Researcher: The target is a bacterial phage-related protein: MKIELKIIEYVADFLNDLPAELYARCVKKLKLFEEYGFFLTNTDLKKINKNLWELRTKNTRILMGKTGDTIWAVHAFYKKTNKTPKKEIDLAGKRLEKLKK

The starting design is a 67-residue minibinder: MSELTPEEEEEEEELEEMFEELFEGEEKFREVAAEMAKAPKVKVGESMSFEDYMRQLVRNIRKALAQ

How does it sit?

Modeller: Its first two helices lie against the target helix spanning A20 to L32. Binder F19 and F23 meet target K31 and K28, and binder F29 rests on target A24, R25 and K28. A binder loop passes target N16, A12 and E9, leading into a short strand that pairs with the target's at I7. From the third helix, binder F50, Y53, M54 and L57 cover target L5, I7, Y23, V27 and L30. Every structure and outcome here comes from computation, not experiment.

Researcher: What do F23M, R30K and M36S do?

Modeller: That variant ranks far worse than the start. Binder M36 covers target Y23, A24 and V27, while the small, polar serine makes no steady contact. M23 trades target L32 for K31, and K30 lacks arginine's salt bridge to target E21. Lost hydrophobic cover is a plausible cause.

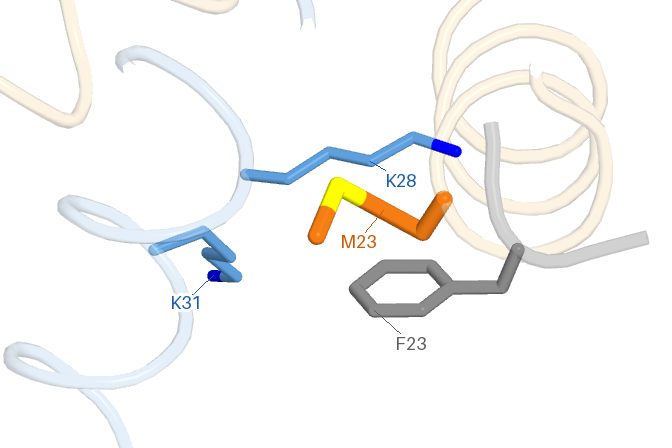
F23M beside target K28 and K31, with the old binder laid onto the new pose, the old side chain gray, the new one orange and target residues blue. Each close-up shows one of several predicted models, with close polar atoms joined by dashes; only those that persist from model to model count as bonds in the text.

Researcher: And K41R with G45K?

Modeller: The pair is predicted to be beneficial and becomes the working design. In the binder's loop, K41 forms a salt bridge with target D17. Arginine instead hydrogen-bonds to the backbone of target L15, N16 and L18 and packs against Y23. Its branched tip can donate to several carbonyls at once, which probably helps. Position 45 only grazes target E9 either way.

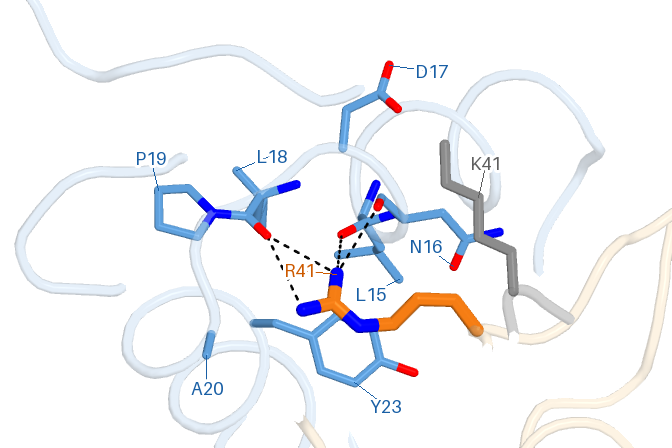
K41R with target L15, N16, D17, L18 and Y23.

Researcher: How about F23L, K43Y and M48W?

Modeller: Together they rank worse than the working design. The edited residues keep their contacts, including the backbone pairing of binder 48 with target I7. However, binder Y53 loses its hydrogen bond to target N16, and both Y53 and L57 stop packing on target Y23. The edits may disturb the third helix indirectly.

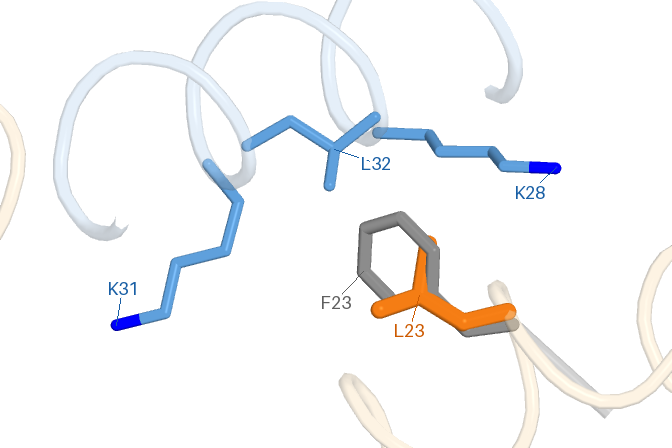
F23L with target K28, K31 and L32.

Researcher: What about E46D and F50Y?

Modeller: They are predicted to be deleterious. Binder D46 keeps its backbone bonding to target E9 but brings a negative charge close to that glutamate. Y50 retains phenylalanine's packing and adds a hydrogen bond to the backbone of target V27. Charge repulsion, or the cost of a hydroxyl in a greasy site, could outweigh that bond.

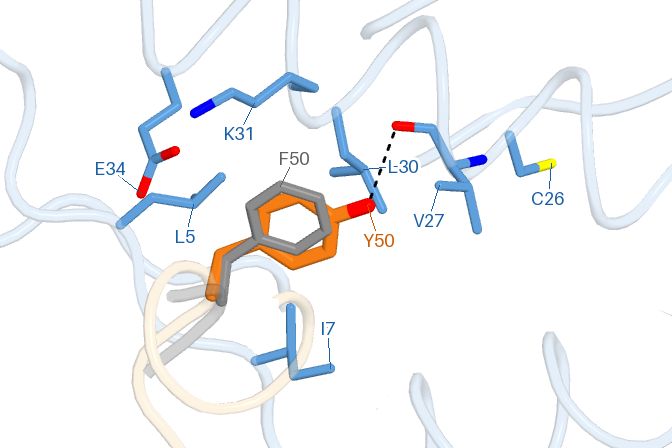
F50Y among target L5, V27, L30 and K31.

Researcher: Suppose the edits are A33V, V42P and S47Y.

Modeller: This variant ranks better and takes over as the working design. Binder V33 packs on target A20 and E21, where alanine hardly reaches the surface. On the strand, Y47 spreads across target K6, I8 and W72, whereas serine meets only W72. P42 preserves the backbone bond to target N16 and may stiffen the loop. Added packing is a likely reason, though no edit is isolated.

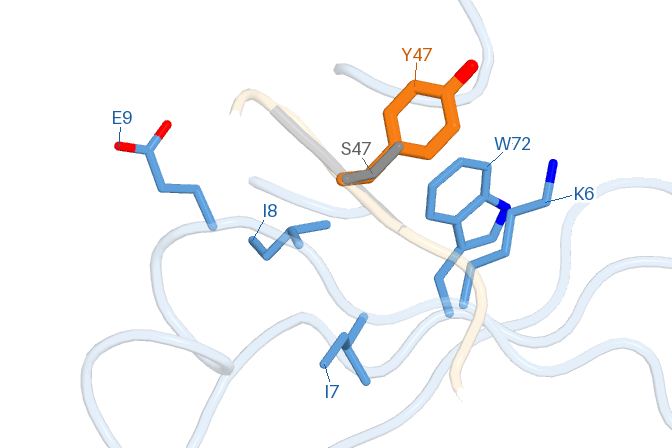
S47Y against target K6, I8 and W72.

Researcher: What happens with L22Q, P42F and F50Y?

Modeller: They rank far worse. The prediction cannot place the binder with confidence, so there are no new contacts to interpret. In the working design, these positions make backbone bonds to target K28, N16 and L5, respectively. Which edit unsettles the pose is unclear.

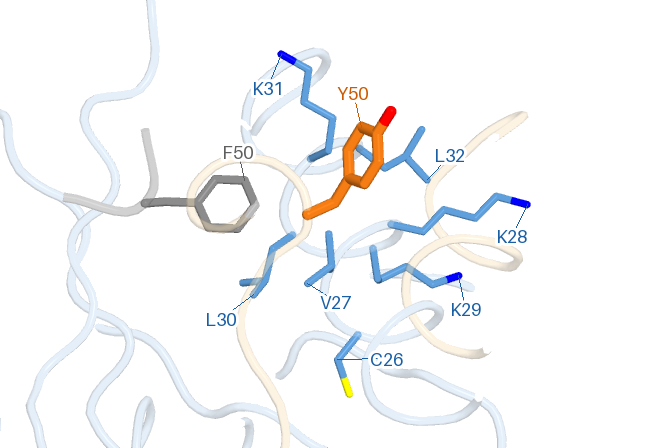
F50Y near target V27, L30 and K31, with the variant laid onto the earlier design's pose.

Researcher: And M36I, Q56K and L65Q?

Modeller: The predicted effect is neutral, so the working design stays. Isoleucine covers target Y23 and A24 as methionine does, consistent with both being medium-sized and hydrophobic. Binder positions 56 and 65 have no steady target contact before or after.

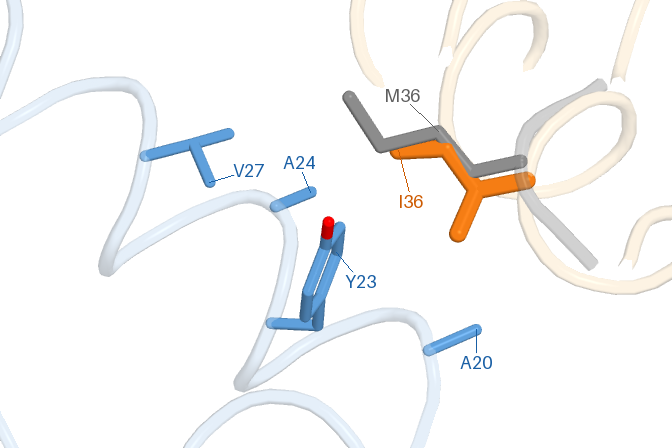
M36I beside target Y23 and A24.

Researcher: How do R30K, A37V and S49W fare?

Modeller: They rank worse. Tryptophan on the binder's strand gains packing on target E4, L5 and K6, which serine scarcely reaches, and V37 just skims target A20, like alanine. Meanwhile K30 loses the salt bridge to target E21, and binder E16 comes near the like-charged target E35. The extra packing apparently fails to offset the other changes.

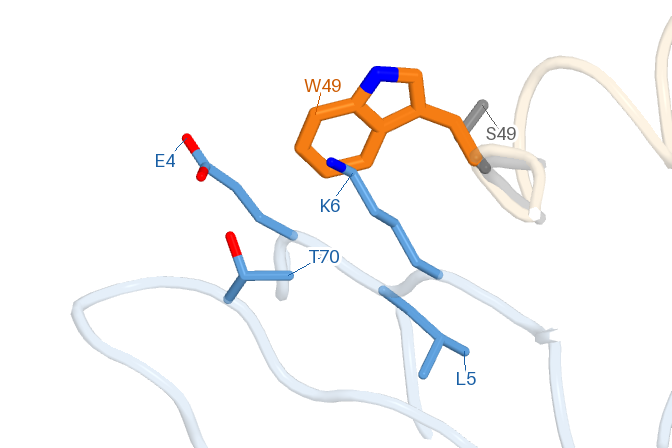
S49W beside target E4, L5 and K6.

Researcher: What about F29D, R30A and F50L?

Modeller: The prediction is strongly deleterious. Binder F29 lies across target E21, A24 and R25, but neither D29 nor A30 holds a steady contact. L50 keeps target L5 and L30 while swapping K31 for E34. Removing rings that cover alanine and the aliphatic stems of charged residues probably costs useful packing.

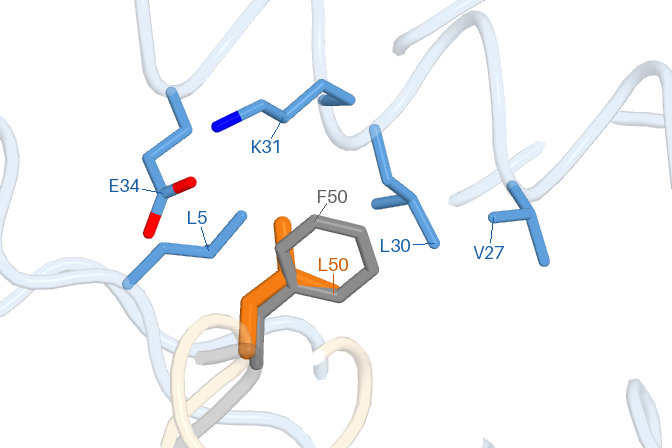
F50L among target L5, L30, K31 and E34.

Researcher: And E46G with E51S?

Modeller: The variant ranks about level and is not kept. Binder G46 retains the backbone bonds to target E9, so those need no glutamate side chain. S51 replaces a negative charge near target E34 with a hydrogen bond to it, an attractive exchange that brings no clear gain here.

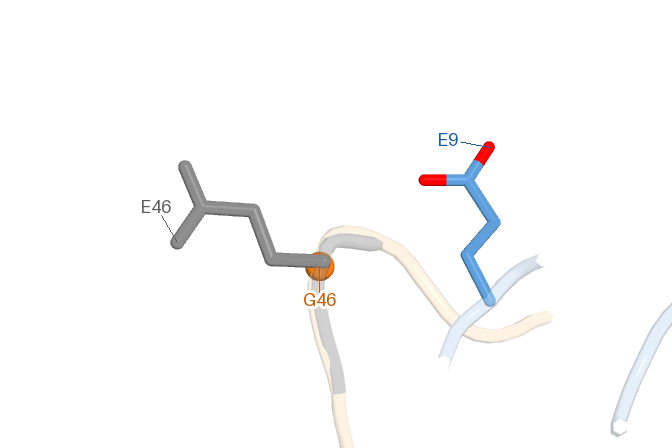
E46G beside target E9.

Researcher: What comes of F23W, V33E and Y47P?

Modeller: They rank much worse. Binder P47 loses tyrosine's contact with target K6, and neighbouring E46 loses its backbone bonds to target E9. Proline lacks an amide hydrogen and restricts the backbone, so it may distort the strand. W23 also gives up target K31, while E33 gains target A24 and a bond to the backbone of E21.

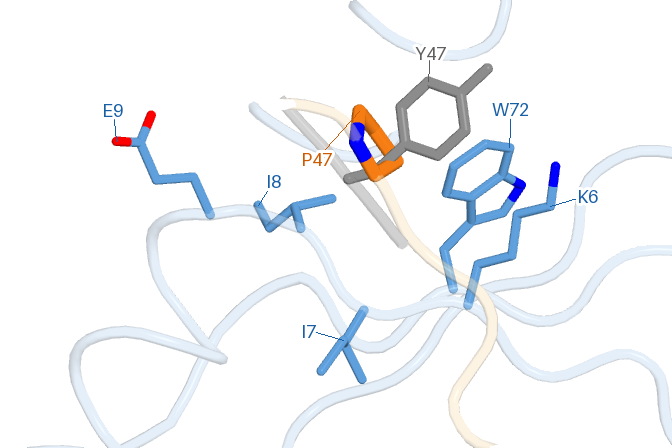
Y47P with target K6, I8, E9 and W72.

Researcher: Take R41V, V44A and Y47L.

Modeller: These are predicted to be strongly deleterious. Valine cannot make binder R41's hydrogen bonds to the target backbone, and it loses target Y23. A44 no longer reaches target A12, and L47 keeps W72 but not K6 or I8. Each side chain shrinks, which plausibly loosens the whole loop and strand.

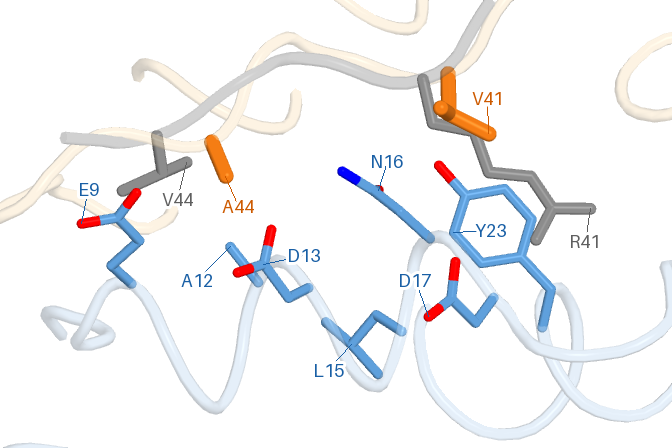
R41V and V44A near target E9, A12, L15, N16 and Y23.

Researcher: How about F29Y, E46R and F50L?

Modeller: The variant falls far below the working design in rank. Binder Y29 only brushes the patch that phenylalanine covers, and L50 again trades target K31 for E34. R46 forms no salt bridge with target E9, despite the opposite charge, and loses some backbone bonding to it. Poorer packing at 29 and 50 may contribute.

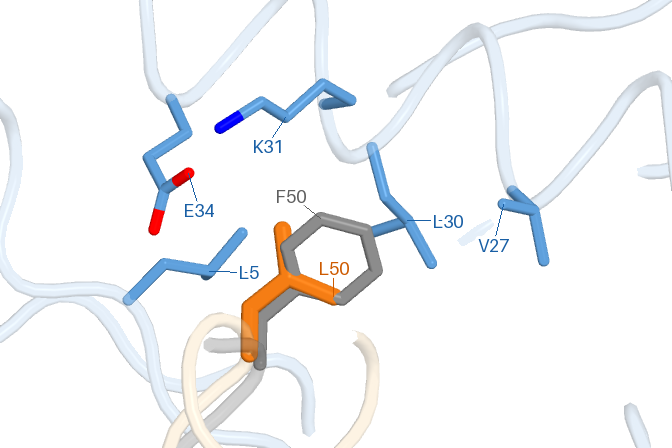
F50L with target L5, L30, K31 and E34.

Researcher: And L22I with F23Y?

Modeller: That pair ranks worse. Binder L22's backbone bond to target K28 disappears, as does F23's packing on K28, K31 and L32, with nothing steady in their place. The first helix seems sensitive even to an altered branch point and an added hydroxyl, although either could be responsible.

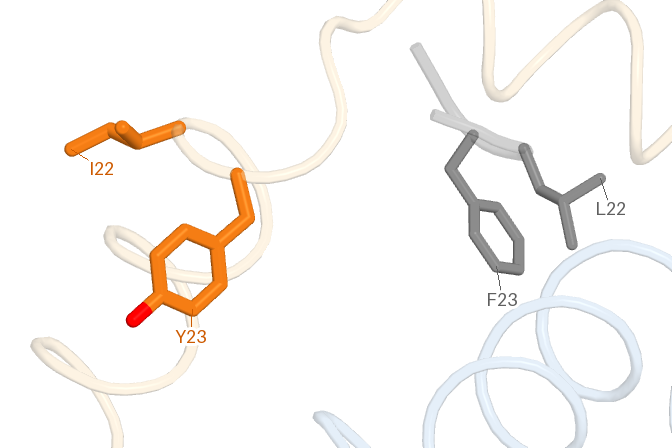
F23Y and L22I, with the old binder laid onto the new pose and no target residue close enough to draw.

Researcher: What do L22E, M36Y and V44H do?

Modeller: They are predicted to be highly deleterious. Binder Y36 and H44 keep their predecessors' partners, but E22 loses the backbone bond to target K28. Binder F19 and F23 also lose target K31, and F23 loses L32. That suggests the first helix slips, perhaps because glutamate cannot fill leucine's hydrophobic role.

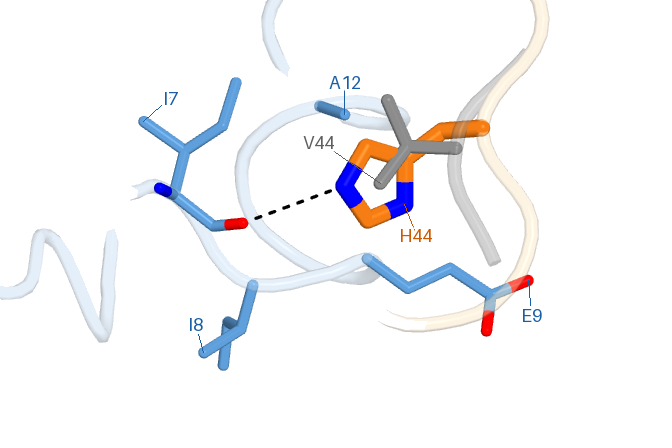
V44H beside target E9 and A12.

Researcher: What about F29R and L57V?

Modeller: It is a worse-ranking variant. Binder R29 gains a salt bridge to target E21, but R30 loses its own, and the ring's packing is gone. The shorter V57 hardly reaches target Y23. Relocating a salt bridge seems poor compensation for lost hydrophobic contact.

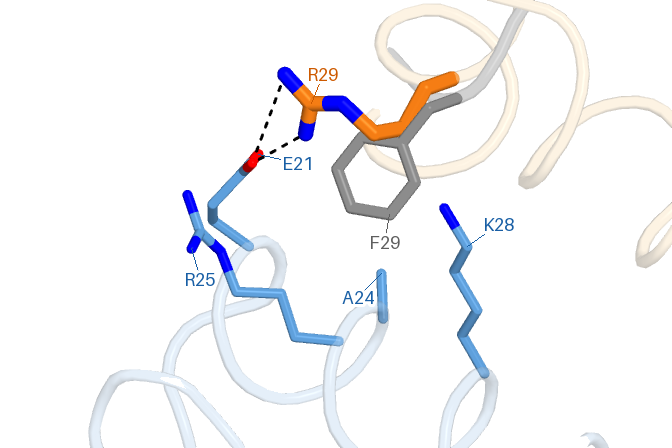
F29R near target E21, A24 and R25.

Researcher: And R41E, E46R and M48L?

Modeller: They rank far worse. Binder E41 still packs on target N16 and Y23, but a carboxylate cannot donate hydrogen bonds to backbone carbonyls. R46 again loses some bonding to target E9, while L48 keeps the pairing with I7. As with valine, the result fits a need for donors at 41, without isolating it.

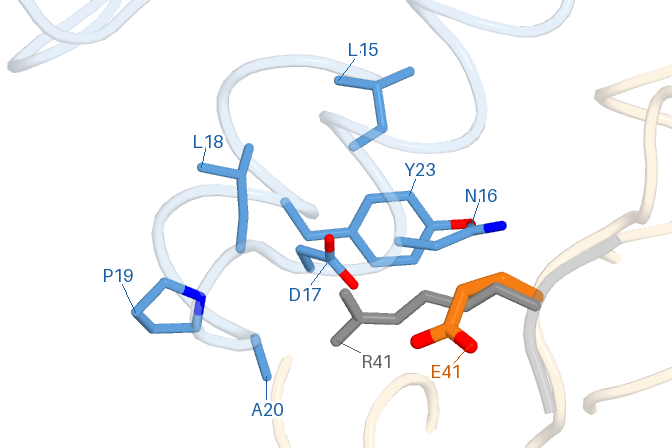
R41E with target L15, N16, L18 and Y23.

Researcher: How do E26G, M36I and E51S fare?

Modeller: The combination is predicted to be beneficial, making it the working design. Binder I36 keeps target Y23 and A24, S51 hydrogen-bonds to target E34, and F50 gains target V27. Binder R30 loses both its salt bridge to target E21 and its closeness to the like-charged R25. Position 26 has no steady contact either way. Since M36I and E51S each appear in neutral variants, glycine may help by easing the turn between helices, but the contacts do not settle it.

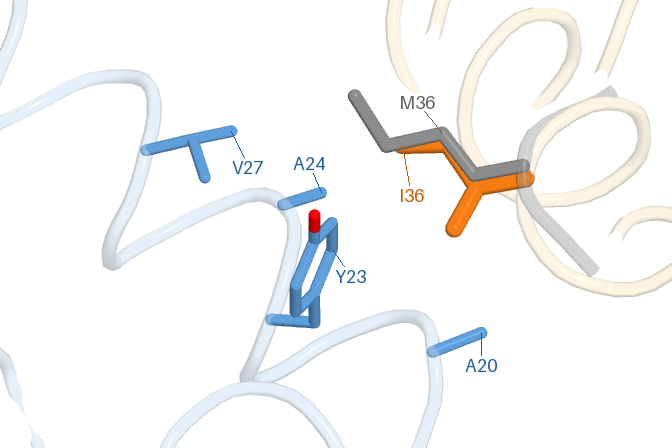
M36I against target Y23 and A24.

Researcher: What about L22F, F23V and V33F?

Modeller: That variant ranks much worse. Binder F22 packs on target K28 without the backbone bond, and V23 loses K28 and K31, only grazing L32. F33 shifts from target A20 to A24, which binder F29 loses. The rings may crowd their new sites while valine underfills the old one.

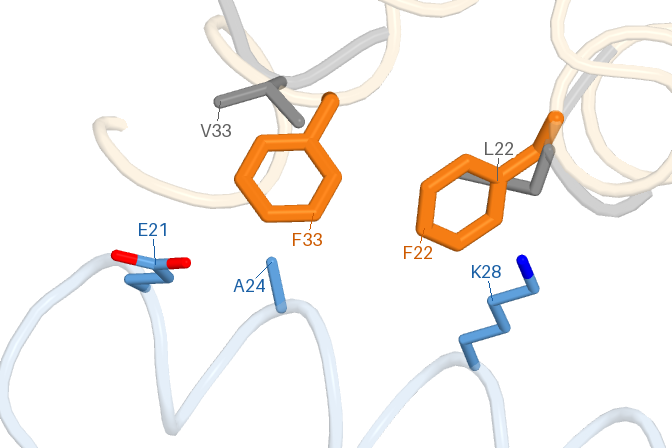
V33F and L22F near target E21, A24 and K28, with the old binder laid onto the new pose.

Researcher: Which design is best overall?

Modeller: The one carrying E26G, A33V, M36I, K41R, V42P, G45K, S47Y and E51S. It ranks far better than the start and has a confidently predicted interface. Its sequence is: MSELTPEEEEEEEELEEMFEELFEGGEKFREVVAEIAKAPRPKVKEYMSFSDYMRQLVRNIRKALAQ

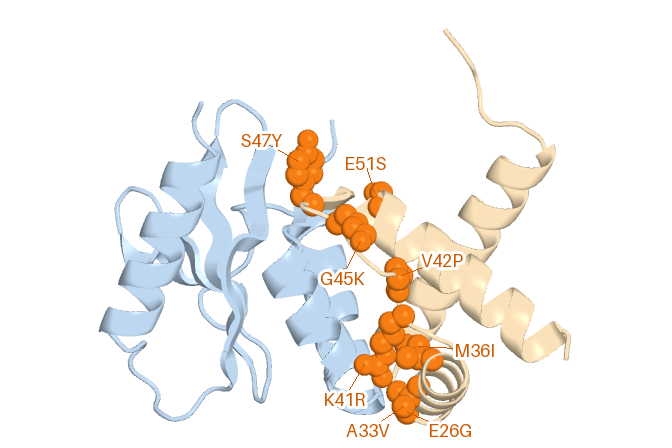
The final complex, with the target pale blue, the binder pale orange and side chains that differ from the start as orange spheres.

Researcher: So what does this target want?

Modeller: The predictions favor hydrophobic cover along the target helix: binder L22 and F23 around target K28 to L32, F29 over target A24 and R25, and medium aliphatic residues at 33 and 36. In the third helix, they favor keeping F50 against target L5, V27, L30 and K31, with Y53, M54 and L57 nearby over target Y23 and V27.

Along the loop and strand, they favor arginine at 41 for the target backbone around N16, valine at 44 for target A12, and tyrosine at 47 across target K6, I8 and W72. Backbone pairing of binder 46, 48 and 50 with target E9, I7 and L5 should be preserved.

They disfavor replacing binder L22, F23, F29 or F50, even conservatively, as well as removing the donors at 41 or putting proline at 47. An extra salt bridge or hydrogen bond does not reliably make up for lost packing. Because every variant combines edits, these preferences are inferred from patterns across them.